The target is a TonB C-terminal domain-containing protein from an Acidobacteriota bacterium.

Target sequence: MLILFCVAPTVSAQKIQSQYTDLIGKKCKTIEEDTALYIADCPGITGYKLKVNDFDLRMSVTVIAPGGSEHRIDFDTAAFHSIGNKAEWRVKKEKDKIVPIALIIRFNVQSNPENPNDETSYLLVAKITVKEICVVDKIKFTADANVKARESADKVSSKSCLKQD

Starting nanobody, numbered sequentially along the chain: QVQLQESGGGLVQAGGSLRLSCTASGRSFSNYAMGWFRQAPGKEREFVATVGFDGVSTDYADSVKGRFTISRDNAKNTVYLQMNSLKPEDTAVYYCAASEFDGPRDAEDFDYWGQGTQVTVSS

Predicted structure:
């Protein structure tokens, strides 16, 4: 009686982890600063860089890919908005390399011009691929918003860029 | 902006208990994960405990697990550290900290810090 052992190759599940980089503070280098304009270079990971922009209290983050292409992450509103202090990178470990797949950035939006204390926070999820870097989700902040943002970020390959406006 | 103020430190005998409080001022306290760190003389600041936005997701350093409990009351903008079965090794300045993200354990990933409160555990 012949017993056949089928030894399937072991496939390790890719573990997606977070790394954090600064969007404010001394690890950023101010490039331009004026009354209504602020631009700073901030660190990224794995050859990516971040550029923080503030145009008249409307902040955004530009992702600079290793090849030099620039991709803007913005809430896309005329309302005043600021960003959080850190960016969250979702990364896969492939062999000896760290590969970013998504970026999560907090945006704080002042939707009511008559009450500047009326601020709503969101987590913007941007996908990072060879072909495109763009916002794929805007998640209104709740107690589980980080979990929801990471779940969205871990599925970016199936998500389309959000439309303007 | 979040400003943090610790209280409840003091001198306590080994085996005793102490409760630290940290009150936050500023809007959107519920939008931050809260943590406790400590720094003993001649040592680096170390992670003690963290609690997520929902008050349920908690994490502890191995050295305090089972003895310390972190909790938060979002209505009072306050985070607590209940410290039981205290040892002389727990002697340190204890710092309250806030992060924009659940999950971080490294001090570098916390953006706002209190001034610290001294806890001294006598033999």

All structures and binding effects here are computational estimates, and none has been tested in the lab.

The first mutant, D111→W in the nanobody's CDR3, is predicted to bind worse than the starting design. D111 rests against target N85 and forms a salt bridge with target K86, whereas the tryptophan version finds no reliable binding pose. Lost charge and added bulk could both contribute.

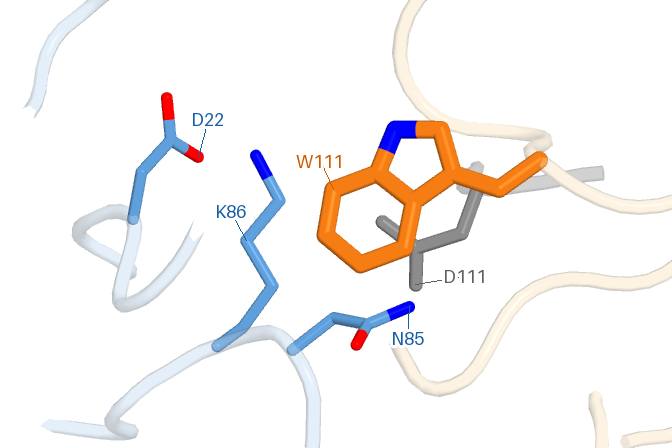
D111→W near target D22, N85 and K86, with the old side chain gray, the new one orange and target residues blue. These views use one predicted model apiece and draw its polar contacts as dashes; only those that persist from model to model count as bonds in the text.

E100→T, also in CDR3, is disfavored by the calculation. The glutamate lies against target G84, N85 and R106, hydrogen-bonding to the backbone of N85 and, through its own backbone, to R106. With short, branched threonine, which probably cannot span this site, the model cannot place the nanobody with confidence.

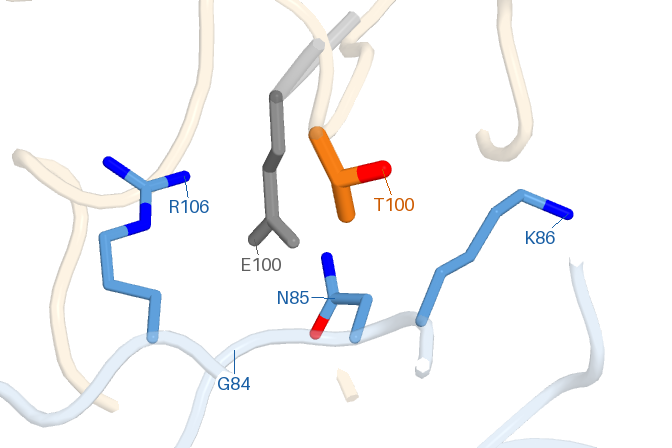
E100→T with target G84, N85, K86 and R106.

N31→L in CDR1 is predicted to bind better and becomes the incumbent, the design that new mutants are built on and compared with. Both residues make a backbone hydrogen bond to target R106 and touch target F141. The likely gain is that nonpolar leucine suits an aromatic neighbor better than a polar amide does.

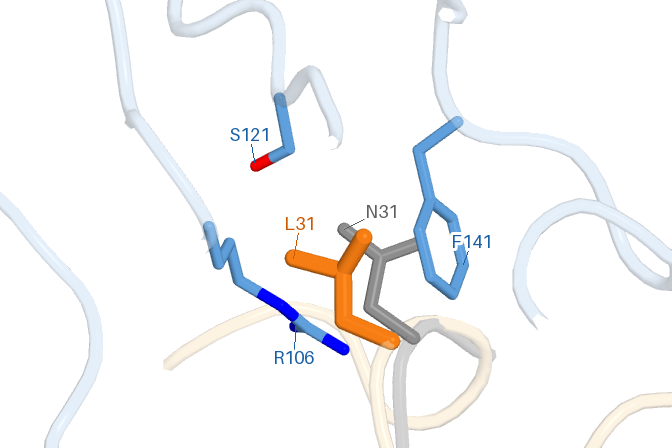
N31→L with target R106, S121 and F141.

The calculation disfavors D111→N. Asparagine is about the size of aspartate but neutral, and it only grazes target N85 and K86. The salt bridge disappears, as does a backbone hydrogen bond from binder D102 to target N146. Together with the tryptophan result, this suggests that the negative charge matters.

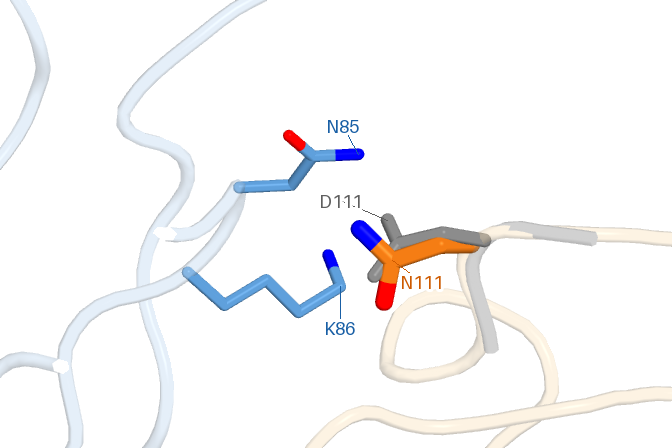
D111→N with target N85 and K86.

With E100→D, predicted binding is worse. Aspartate keeps the charge but is one carbon shorter, and no trustworthy pose emerges to replace glutamate's fit against target G84, N85 and R106. Reach appears to count here.

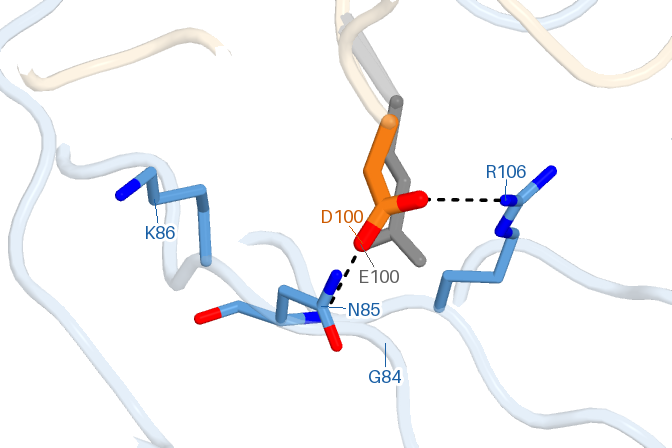
E100→D with target G84, N85, K86 and R106.

F53→V + E100→S is predicted to bind far worse. In the incumbent, F53 of CDR2 nestles against target F141, A143 and N146, while E100 holds the loop around target N85. Shrinking both leaves the docking uncertain, and the cost cannot be divided between the substitutions.

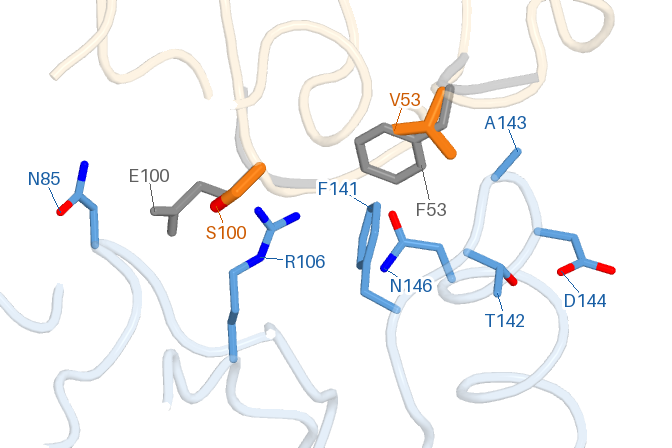
F53→V + E100→S laid onto the incumbent's pose, with target N85, R106, F141, T142, A143, D144 and N146.

R27→L in CDR1 leaves predicted binding about the same, so the incumbent keeps its arginine. That residue forms a salt bridge with target E119, while leucine makes no lasting contact. The bridge seems to be worth little, as is common for ion pairs exposed to water.

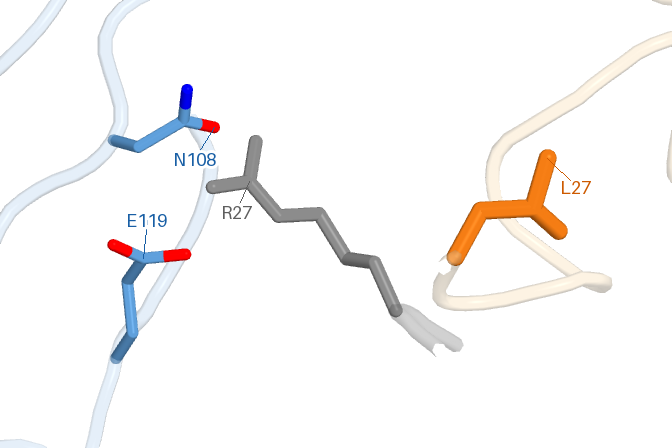
R27→L with target N108 and E119.

L31→F is disfavored. Phenylalanine retains the backbone bond to target R106 and the contact with target F141, but binder D102 loses its hydrogen bond to target N146. The larger ring may nudge the nanobody into a poorer fit.

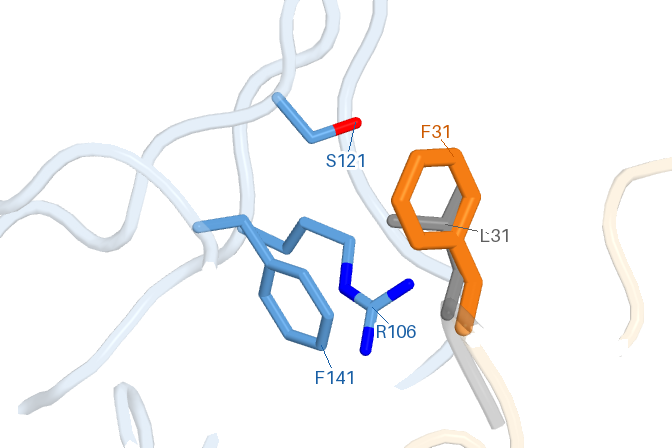
L31→F with target R106, S121 and F141.

The mutant L31→I is predicted to bind worse. It too preserves the contacts with target R106 and F141 while binder D102 lets go of target N146. Isoleucine has leucine's size but branches closer to the backbone, so shape seems to matter as well as hydrophobicity.

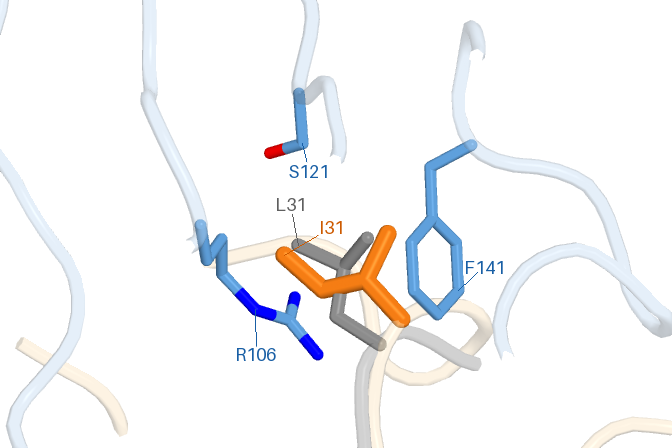
L31→I with target R106, S121 and F141.

The calculation strongly disfavors E100→M. Methionine offers similar length but has no carboxylate to accept a hydrogen bond from the backbone of target N85, and the complex has no dependable pose. Length alone appears insufficient.

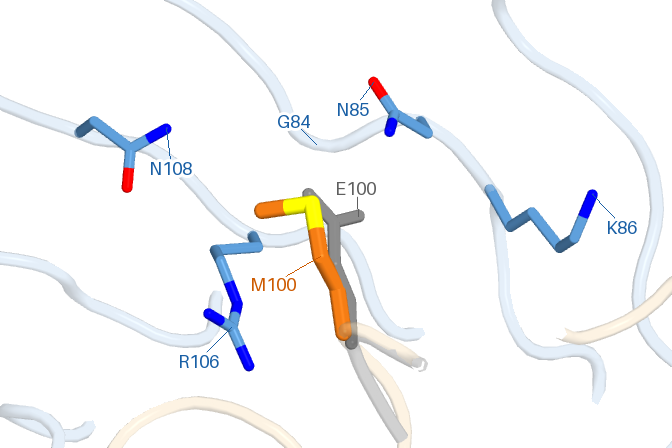
E100→M laid onto the incumbent's pose, with target G84, N85, K86, R106 and N108.

S99→G + A107→P is favored, and both CDR3 substitutions join L31 in the incumbent. Neither position steadily touches the target before or after, so the contacts do not explain the gain. Glycine allows more backbone angles and proline fewer, which might help the loop adopt its bound shape, but neither is tested alone. The bond from binder D102 to target N146 is lost here too, so its loss need not make a mutant worse.

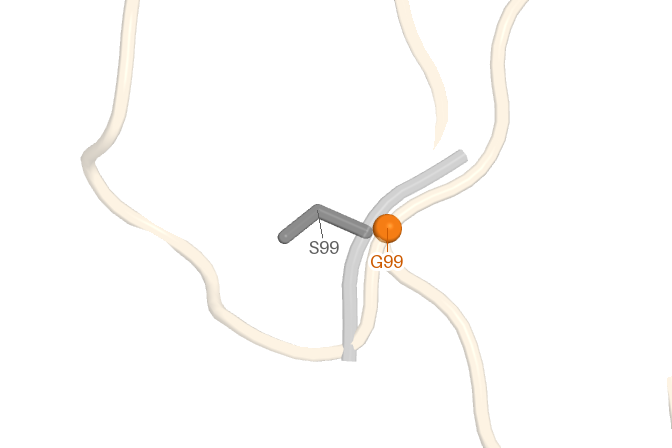
S99→G, with no target residue close enough to be drawn.

For D54→V in CDR2, the prediction is worse binding. Aspartate merely brushes target A143. Valine settles against it, but binder F53 loses its own contact with that alanine. The new packing may come at the expense of a more useful arrangement.

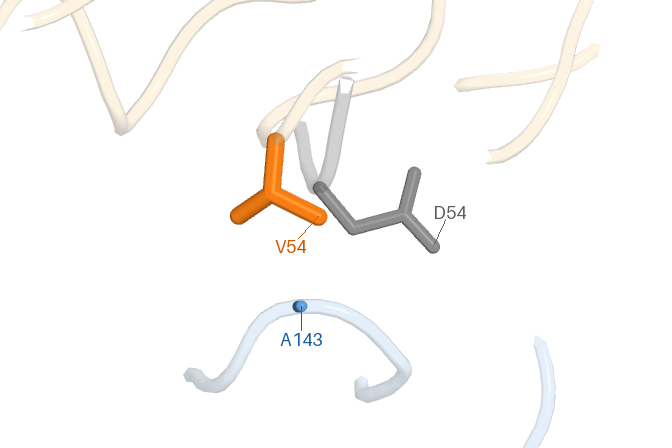
D54→V with target A143.

F101→W + E108→D, both in CDR3, is predicted to bind far worse. F101 lies against target Y20, K86 and E88, and tryptophan keeps only Y20 and K86. E108 has a salt bridge to target K27 and a backbone bond to target K86, both missing with the shorter aspartate. Binder P104 and D109 also leave target Y20, and binder E100 loses a bond to the backbone of target K86. The loop seems broadly unsettled, though either substitution could be responsible.

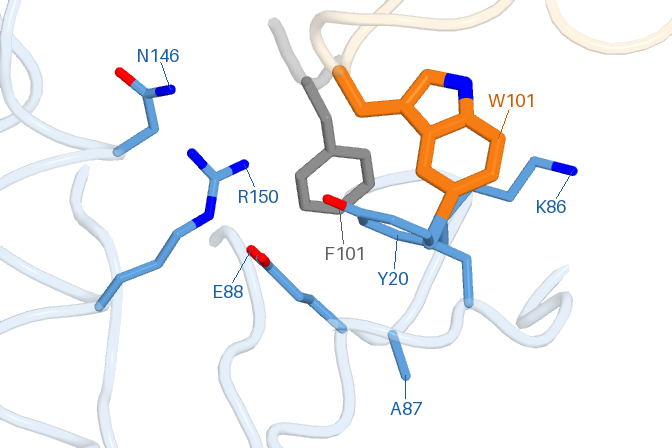
F101→W with target Y20, K86, A87, E88, N146 and R150.

On its own, F101→H is disfavored. Histidine stays against target Y20 and K86, and it adds hydrogen bonds to the K86 backbone and to target E88, which phenylalanine only packs against. Elsewhere, binder E100 loses its bond to the K86 backbone, binder D109 leaves target Y20, and binder Y112 loses its bond to target N85. A nonpolar ring apparently supports the surrounding interface better than a smaller, polar one.

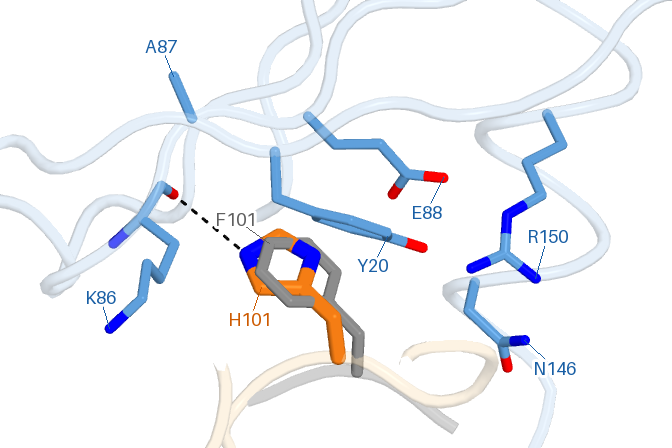
F101→H with target Y20, K86, A87, E88, N146 and R150.

E100→K is strongly disfavored by the calculation. In this incumbent, glutamate bonds to the backbones of both target N85 and K86, and with lysine no credible pose is found. Its positively charged tip cannot accept those bonds and may be repelled by target R106.

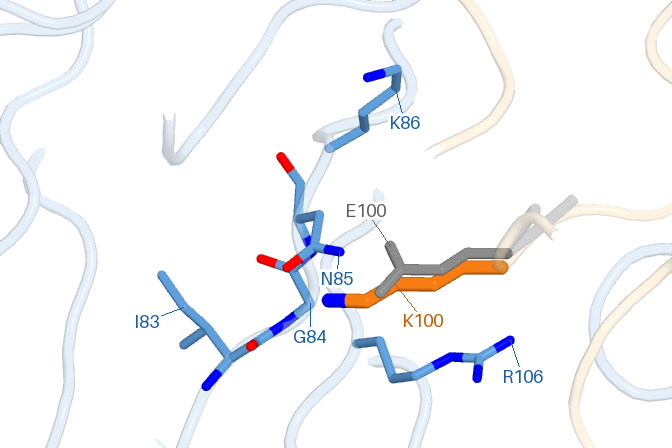
E100→K laid onto the incumbent's pose, with target I83, G84, N85, K86 and R106.

D109→V in CDR3 is predicted to bind far better and becomes the incumbent. Either residue sits against target Y20, but valine presumably covers the ring without the cost of stripping water from a charge. Binder D102 regains its backbone bond to target N146 while giving up a salt bridge with target R150, and binder D111 gains a hydrogen bond to target N85.

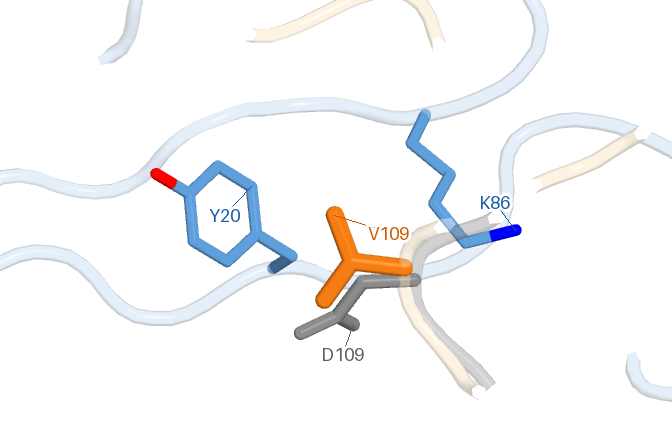
D109→V with target Y20 and K86.

The best design overall carries N31→L + S99→G + A107→P + D109→V. It has a confidently modeled interface and is predicted to bind far better than the starting nanobody.

Final sequence: QVQLQESGGGLVQAGGSLRLSCTASGRSFSLYAMGWFRQAPGKEREFVATVGFDGVSTDYADSVKGRFTISRDNAKNTVYLQMNSLKPEDTAVYYCAAGEFDGPRDPEVFDYWGQGTQVTVSS

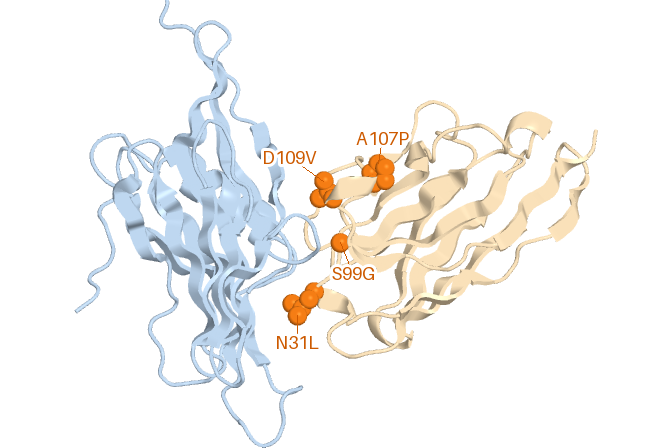
The final complex, with the target pale blue, the nanobody pale orange and side chains that differ from the start as orange spheres.

Against this target, the predictions favor nonpolar side chains of the right shape beside its aromatic residues. Target Y20 is covered by binder F101, P104 and V109. Target F141 is met by binder L31 and F53, with leucine preferred at 31 over asparagine, isoleucine and phenylalanine.

The polar stretch from target G84 to K86 calls for precisely placed acids. Binder position 100 needs glutamate, apparently for both its reach and its carboxylate, and position 111 does best with aspartate paired to target K86. Binder Y112 bonds to target N85, and the backbone of binder D102 meets target N146 and R150, though neither binder position is varied. Within CDR3, G99 and P107 are favored as a pair despite making no steady contact.

The calculations argue against shortening, neutralizing or reversing the charge of binder E100, and against removing the charge of binder D111. They also discourage histidine at binder position 101 and valine at 54, where new contacts come with the loss of established ones nearby.